A methionine lies on a strand of the bacterial molybdopterin synthase sulfur carrier subunit, just ahead of a leucine and two prolines. This small protein is the target for a nanobody. All structures and binding effects here are computed estimates that would need experimental confirmation.

Target: MNGPDGLMLVTVKFLASYAEQVGEDEVDLMLPPSSTVADLLDQLRQRFPRWGKMVDQPLVARNLEYVRPEQVLEDGDEVAFFPPVSGG

Starting nanobody: QVQLVESGGGLVQAGGSLRLSCAASGFIYGDNATGWYRQAPGKEREFVAAIFSIGGITYYADSVKGRFTISRDNAKNTVYLQMNSLKPEDTAVYYCAVISTYGRRSSRLVAYWGQGTQVTVSS

Predicted structure:
Amino acid sequence: MNGPDGLMLVTVKFLASYAEQVGEDEVDLMLPPSSTVADLLDQLRQRFPRWGKMVDQPLVARNLEYVRPEQVLEDGDEVAFFPPVSGG
Amino acid sequence: QVQLVESGGGLVQAGGSLRLSCAASGFIYGDNATGWYRQAPGKEREFVAAIFSIGGITYYADSVKGRFTISRDNAKNTVYLQMNSLKPEDTAVYYCAVISTYGRRSSRLVAYWGQGTQVTVSS
């Protein structure tokens, strides 16, 4: 079931070392309409404050395409966060 | 189980103010948001405002920005909607809802709805 009227359901995936740092590899969040990737990241930093202090300029993919923080999200989006350093 | 009771509706002249309350009975576990929605006769329910438990972040529909303020009193488990500069177009039944905002992949997100309170703004 998608989220209630007026809010968006977004699935967040934490990849590579981010999953270990957060303690989850996938979570669902409800966001206000017209939220951006930057807005989502702000919520995630507050929800996971240890990770939030460590994370710096993550790579972000929306529905398997890399996006900028200004990208507007839509209900049902899958958003993946990657650390920028490979191998890591 | 969570029950929500809205109050504070009524009849007010255009330009006036009302403060709606959404009091929750029971305990809401985990991250959530409280939202206000409204439905005028013959129209679909529309989003008005929300306040998130994490960070106290607030969001407003464009039609109410600058006029309405949502706030939370955690000690009373109550969310308020202060409505200023009311217009006849704000006439509606106002509903509060409490919505889970975080879940693991296999968890279901849940929502609880109030019964509604009538707001009527006369010209």

Numbering runs sequentially along each chain, without an antibody scheme. Each candidate is built on and compared with the baseline, the best design so far. The first baseline is the starting nanobody, which cannot be placed reliably on the target.

## Candidate 1: R104S and L109T

These CDR3 changes are predicted to leave the nanobody a poorer binder. Both put small polar side chains in place of larger ones, but neither design has a dependable pose to explain the loss.

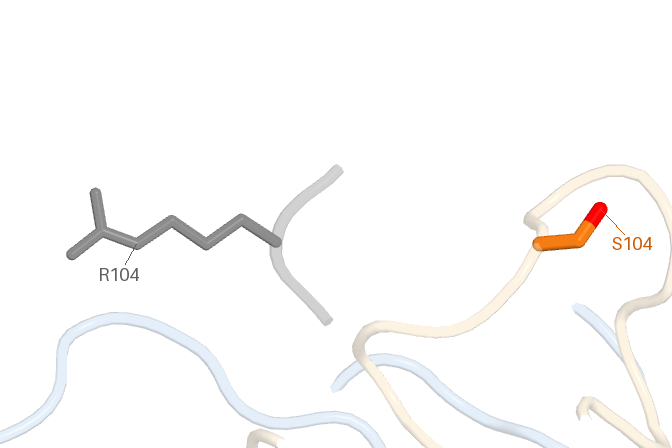
R104S, with the old binder overlaid on the new pose and no target residue near enough to draw; close-ups show old side chains gray, new ones orange and target residues blue. In every panel, a dashed line is a polar contact in that particular model; a bond that most other predictions lack is treated as absent in the text.

## Candidate 2: S100V

The S100V variant's affinity is estimated to be close to the baseline's. CDR3 trades a hydroxyl for a branched hydrocarbon, the pose stays uncertain, and the change is dropped.

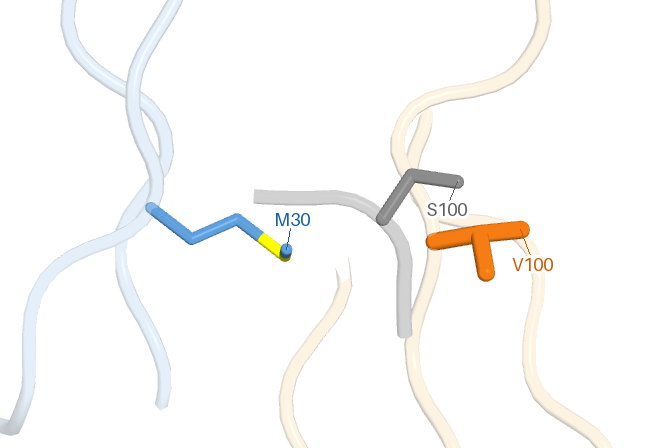
S100V with target Met30.

## Candidate 3: F52D and I57V

Swapping in F52D and I57V is expected to weaken binding. CDR2 gains a charge and loses hydrophobic surface, though without a settled pose no contact can be blamed.

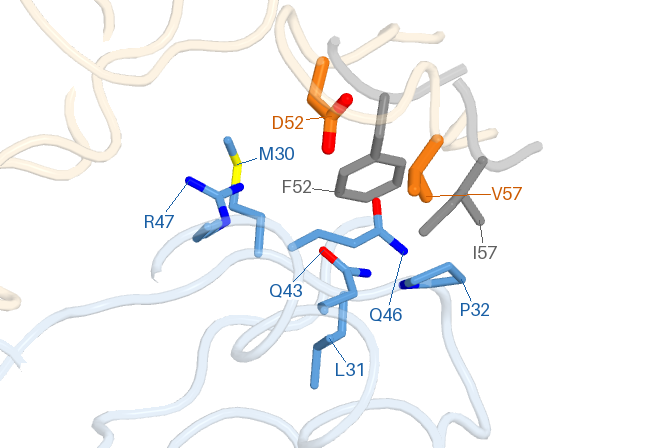
F52D and I57V with target Met30, Leu31, Pro32, Gln43, Gln46 and Arg47.

## Candidate 4: D31Y and Y59W

The nanobody bearing D31Y and Y59W is modelled to stick less well than the baseline. Added aromatic bulk in CDR1 and CDR2 leaves the placement unresolved, and the starting design remains the baseline.

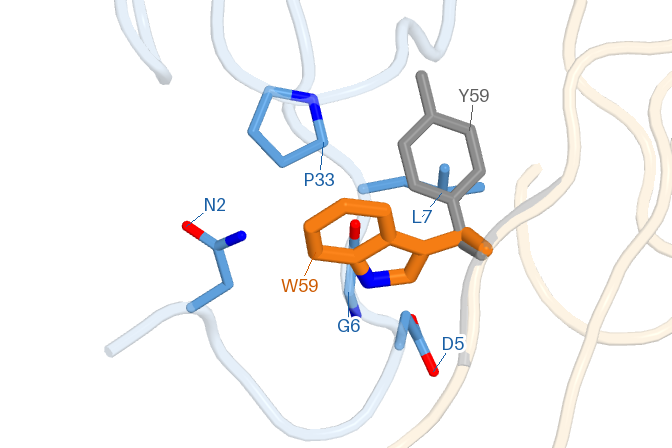
Y59W, with the old binder overlaid on the new pose, and target Asn2, Asp5, Gly6, Leu7 and Pro33.

## Candidate 5: Y102S and L109W

Together, these CDR3 changes confer greatly improved predicted binding, and a defined pose emerges. Binder Trp109 hydrogen-bonds to the backbone of target Asn2 and rests against Gly3, Pro4 and Leu9. An indole suits this loop, offering a broad face for packing and an NH for a backbone carbonyl. Binder Ser102 makes no lasting contact, although losing the tyrosine could also matter. Both changes enter the baseline.

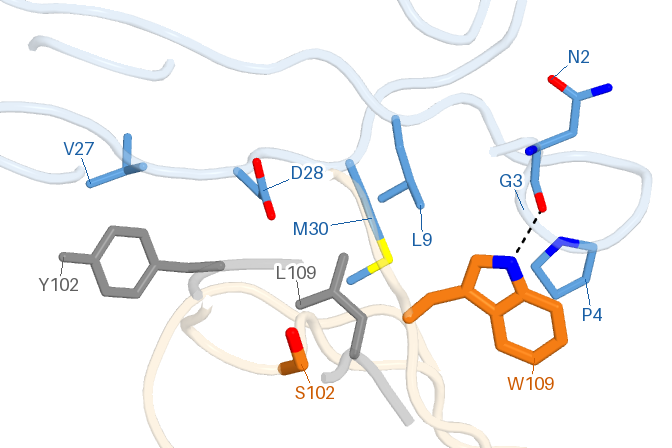
L109W and Y102S with target Asn2, Gly3, Pro4, Leu9, Asp28 and Met30.

## Candidate 6: N32Q and F52I

Against the new baseline, this pair is predicted to make a far poorer binder. Before the changes, binder Asn32 grazes target Met30, while binder Phe52 covers Leu7, Met30, Leu31 and Pro32. Afterwards the pose is unreliable. Both positions border the methionine, but their effects cannot be separated here.

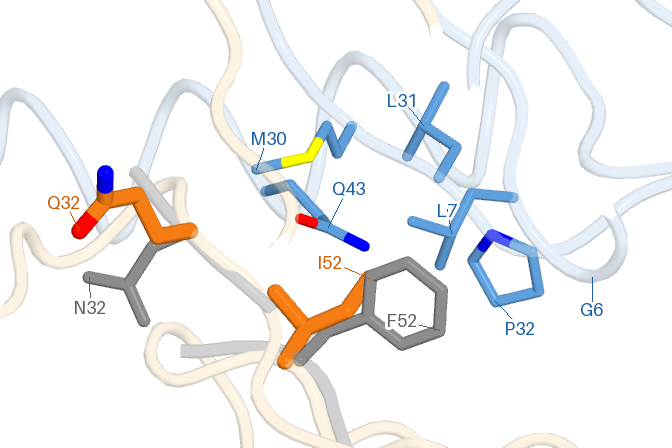
F52I and N32Q, overlaid on the earlier pose, with target Leu7, Met30, Leu31 and Pro32.

## Candidate 7: Y59F and S107D

This variant's affinity is estimated to be far below the baseline's, and its placement becomes doubtful. In the baseline, binder Tyr59 lies against target Gly6, Pro32 and Pro33, and binder Ser107 brushes Met1 and Asp28. Repulsion between the new aspartate and target Asp28 is plausible, as is a cost from losing the tyrosine hydroxyl.

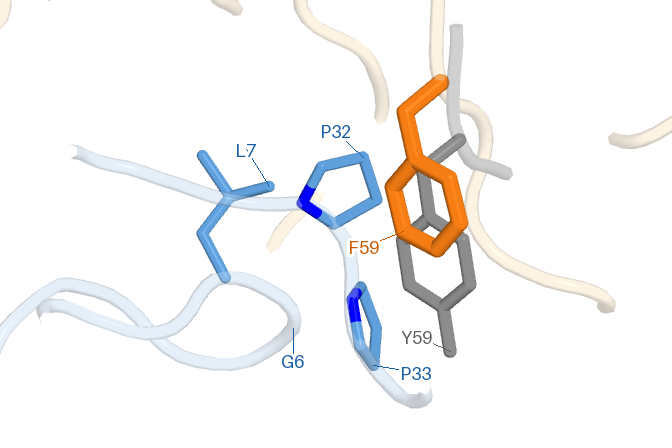
Y59F with target Gly6, Leu7, Pro32 and Pro33.

## Candidate 8: S107K and W109T

Swapping in S107K and W109T is expected to weaken binding sharply, leaving no clear pose. Lysine might complement target Asp28, which serine only skims. Threonine, however, is probably too small to replace the indole along target Asn2, Gly3, Pro4 and Leu9. Either change could contribute.

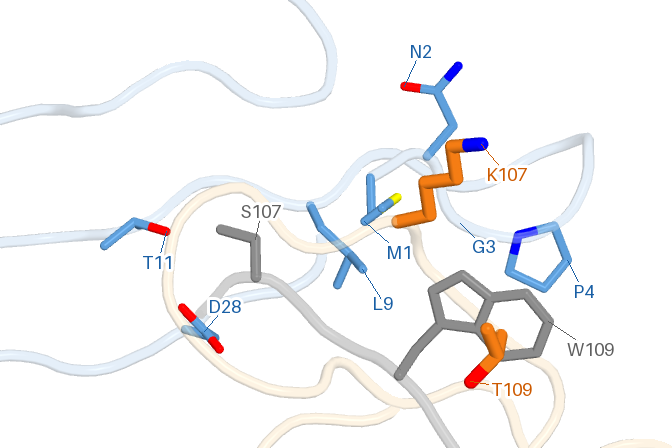
W109T and S107K, overlaid on the earlier pose, with target Asn2, Gly3, Pro4, Leu9 and Asp28.

## Candidate 9: Y59F and T101E

The nanobody bearing Y59F and T101E is modelled to stick far worse, without a stable placement. Binder Thr101 sits against target Asp28 in the baseline, so glutamate may bring like charges together. Y59F again removes the hydroxyl from the ring beside the target's prolines and could equally explain both losses.

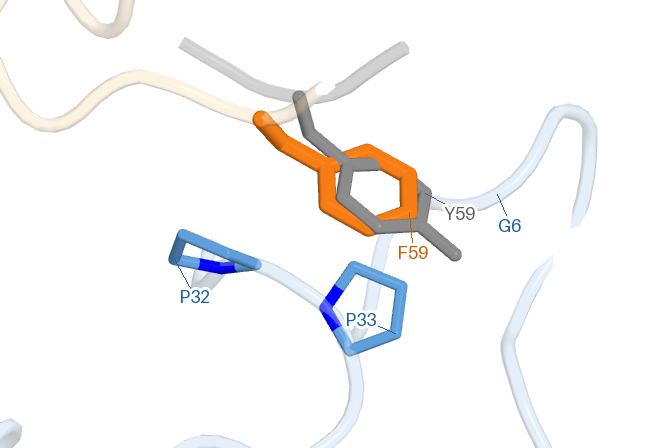
Y59F with target Gly6, Pro32 and Pro33.

## Candidate 10: N32V and I57S

These changes confer greatly diminished predicted binding, and the pose dissolves. Valine removes binder Asn32's amide from the edge of target Met30. Serine removes most of the hydrocarbon that binder Ile57 sets against target Pro32 and Gln43, a plausible but unisolated cause.

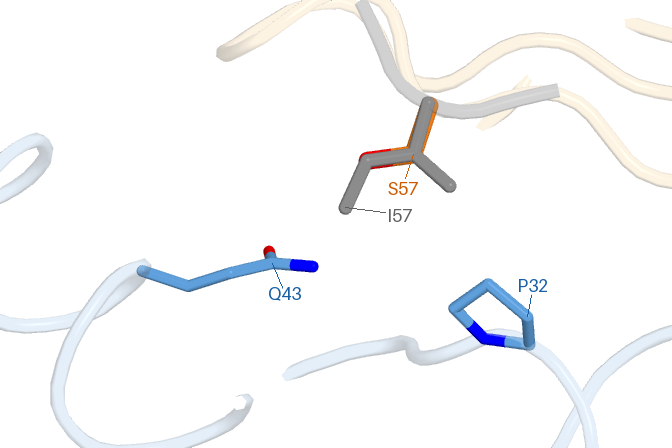
I57S, overlaid on the earlier pose, with target Pro32 and Gln43.

## Candidate 11: F52I and V110Y

This pair is predicted to make a better binder. Binder Ile52 keeps the phenylalanine's contacts with target Leu7, Leu31 and Pro32 but releases Met30, so an aliphatic side chain can serve this patch. Neither valine nor tyrosine at binder position 110 holds a steady contact.

The surrounding interface shifts. Binder Arg108 gains a salt bridge to target Asp28 and meets Leu9, which binder Trp109 leaves. Binder Ala50 picks up target Leu7 as binder Ala33 and Ile99 lose their packing against it. The gain may come from this rearrangement, and both changes are carried forward.

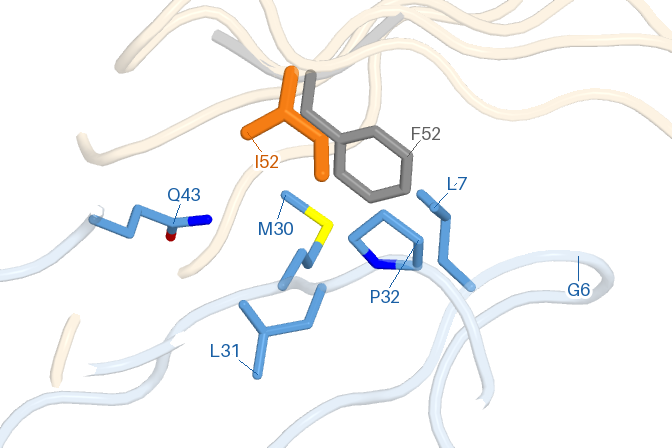
F52I with target Leu7, Met30, Leu31 and Pro32.

## Candidate 12: N32Q

The N32Q variant's affinity is estimated to be higher than the baseline's. Where asparagine only grazes target Met30, binder Gln32 hydrogen-bonds to the backbone of Asp28 and Met30 and nestles against Leu29 and Met30. The extra methylene probably brings the amide within reach of the strand.

Binder Ile54 trades packing against target Gln43 for a backbone hydrogen bond, and binder Trp109 reaches target Met30 as binder Ala33 leaves it. Binder Asp31 loses its salt bridge to target Arg47. N32Q is kept. The same change fares badly alongside F52I in candidate 6, which lacks Tyr110, so context evidently matters, although the contacts do not show why.

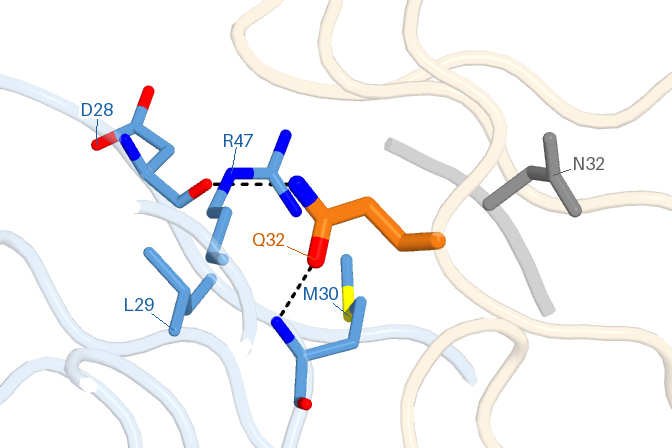
N32Q with target Asp28, Leu29, Met30 and Arg47.

## Candidate 13: W109L

Swapping leucine back in is expected to leave a much weaker binder, with no trustworthy pose. Leucine cannot donate the indole's hydrogen bond to target Asn2 and offers less surface to Gly3, Pro4 and Met30. Because the change stands alone, it shows the baseline's dependence on Trp109.

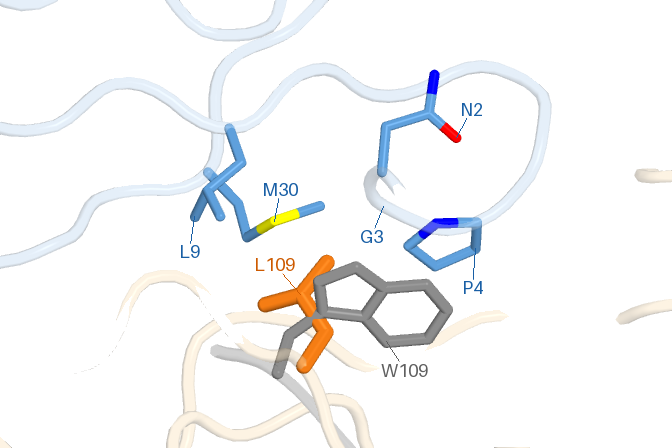
W109L with target Asn2, Gly3, Pro4, Leu9 and Met30.

## Candidate 14: I52T

The nanobody bearing I52T is modelled to stick far worse and loses its defined placement. Binder Ile52 leans on target Leu31 and Pro32. Threonine keeps the branching but is shorter and polar, suggesting that this patch needs a sizeable hydrophobe, as both phenylalanine and isoleucine are.

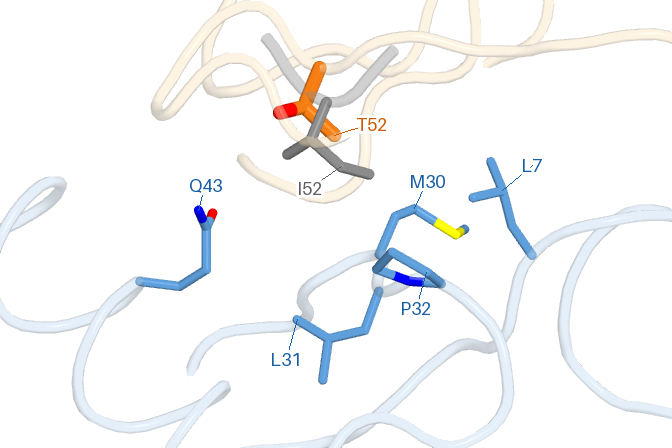
I52T, overlaid on the earlier pose, with target Leu7, Met30, Leu31 and Pro32.

## Candidate 15: A33D and G55L

These changes confer greatly diminished predicted binding and an uncertain pose. In the baseline, binder Ala33 just reaches target Leu7, and binder Gly55 skirts Gln43 and Gln46. Aspartate may bury a charge beside the leucine, while a side chain at position 55 may crowd the target helix.

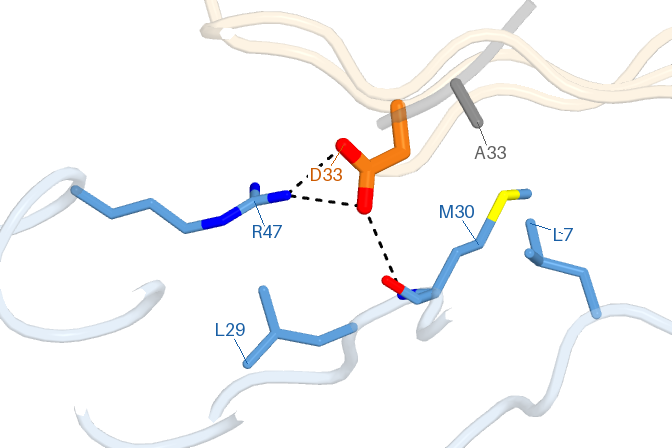
A33D with target Leu7, Leu29, Met30 and Arg47.

## Candidate 16: W109S

W109S is predicted to leave a far poorer binder that cannot be placed reliably. Serine can hydrogen-bond, but is probably too short to reach target Asn2 or cover Gly3, Pro4 and Met30 as tryptophan does.

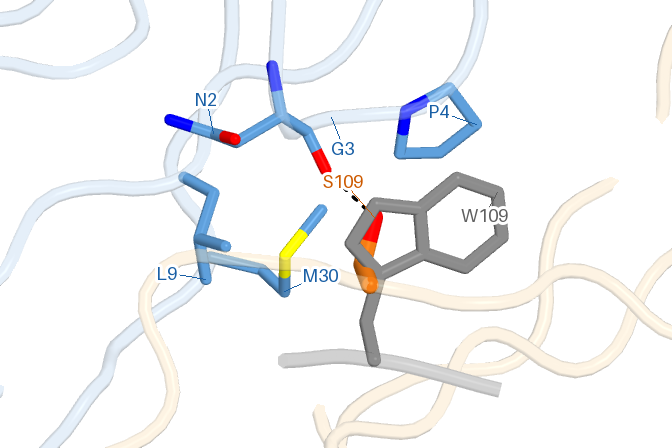
W109S with target Asn2, Gly3, Pro4, Leu9 and Met30.

## Candidate 17: I54N and W109Y

This variant's affinity is estimated to be far lower, and the pose is again lost. Binder Ile54 lies along target Gln46 and Arg47, with a backbone hydrogen bond to Gln43, and asparagine may fit those side chains' hydrocarbon stems poorly. Tyrosine at 109 stays aromatic but moves the donor that serves target Asn2. The pairing leaves open whether tyrosine alone would be tolerated.

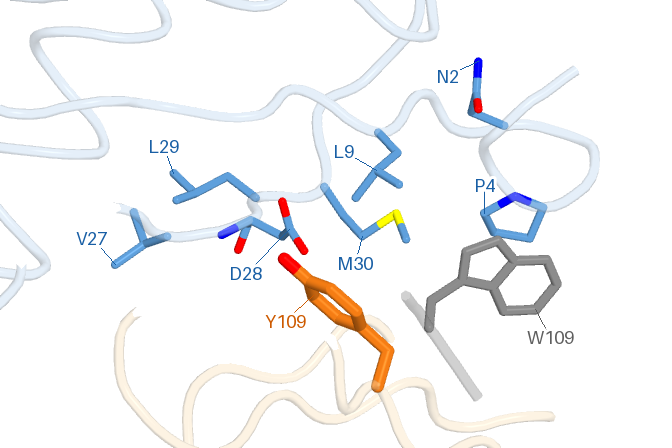
W109Y, overlaid on the earlier pose, with target Asn2, Pro4, Leu9, Asp28 and Met30.

## Candidate 18: I99Y and R104S

Swapping in I99Y and R104S is expected to strengthen binding. Binder Tyr99 keeps isoleucine's contacts with target Pro4 and Met30 and adds Leu7, plausibly because its ring spans more of this hydrophobic surface. Binder position 104 has no persistent contact before or after, though an indirect effect remains possible. Both changes are kept.

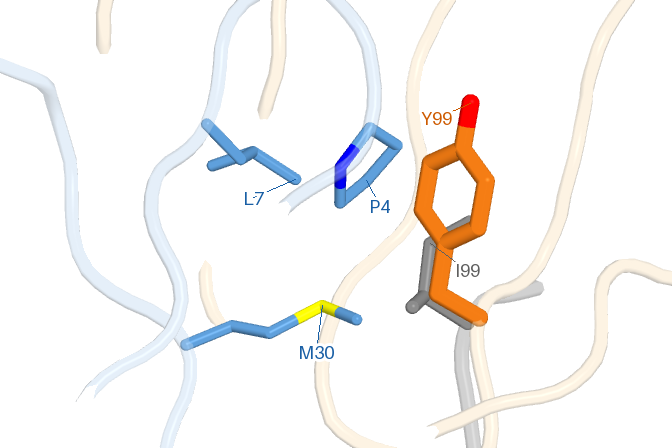
I99Y with target Pro4, Leu7 and Met30.

## What the target favors

Candidate 18 is the best design overall, combining N32Q, F52I, I99Y, Y102S, R104S, L109W and V110Y. It has a confidently modelled interface and is predicted to bind far better than the start.

Final nanobody: QVQLVESGGGLVQAGGSLRLSCAASGFIYGDQATGWYRQAPGKEREFVAAIISIGGITYYADSVKGRFTISRDNAKNTVYLQMNSLKPEDTAVYYCAVYSTSGSRSSRWYAYWGQGTQVTVSS

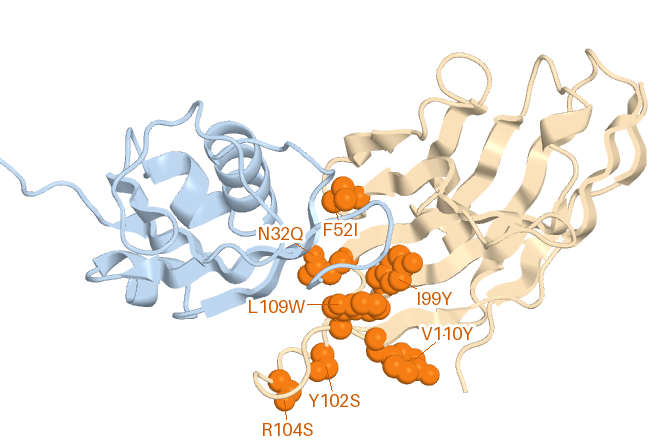
The final complex, with the target pale blue, the binder pale orange and side chains that differ from the start as orange spheres.

The predictions favor hydrophobic coverage of target Pro4, Leu7, Met30 and Pro32, edged by hydrogen bonds to the target backbone. Single changes give the firmest support to three binder positions: tryptophan at 109 for the N-terminal loop, glutamine at 32 for the strand around Met30, and a substantial hydrophobe at 52 for Leu31 and Pro32.

Other preferences rest on paired changes or contacts alone. Binder Tyr99 and Ala50 meet target Leu7, binder Ile57 and Tyr59 cover the proline pair, and binder Ile54 lines the helix. Binder Arg108 salt-bridges target Asp28 and hydrogen-bonds to Thr11, with binder Thr101 also against Asp28. Framework Tyr37 hydrogen-bonds to the backbone of target Asp5, while framework Phe47 lies against Asp5 and Gly6.

The predictions disfavor shrinking binder position 109 or placing a small polar residue at 52. More tentatively, they argue against acidic side chains near target Asp28 or Leu7, bulk at binder position 55, polar replacements at 54 and 57, and loss of the Tyr59 hydroxyl.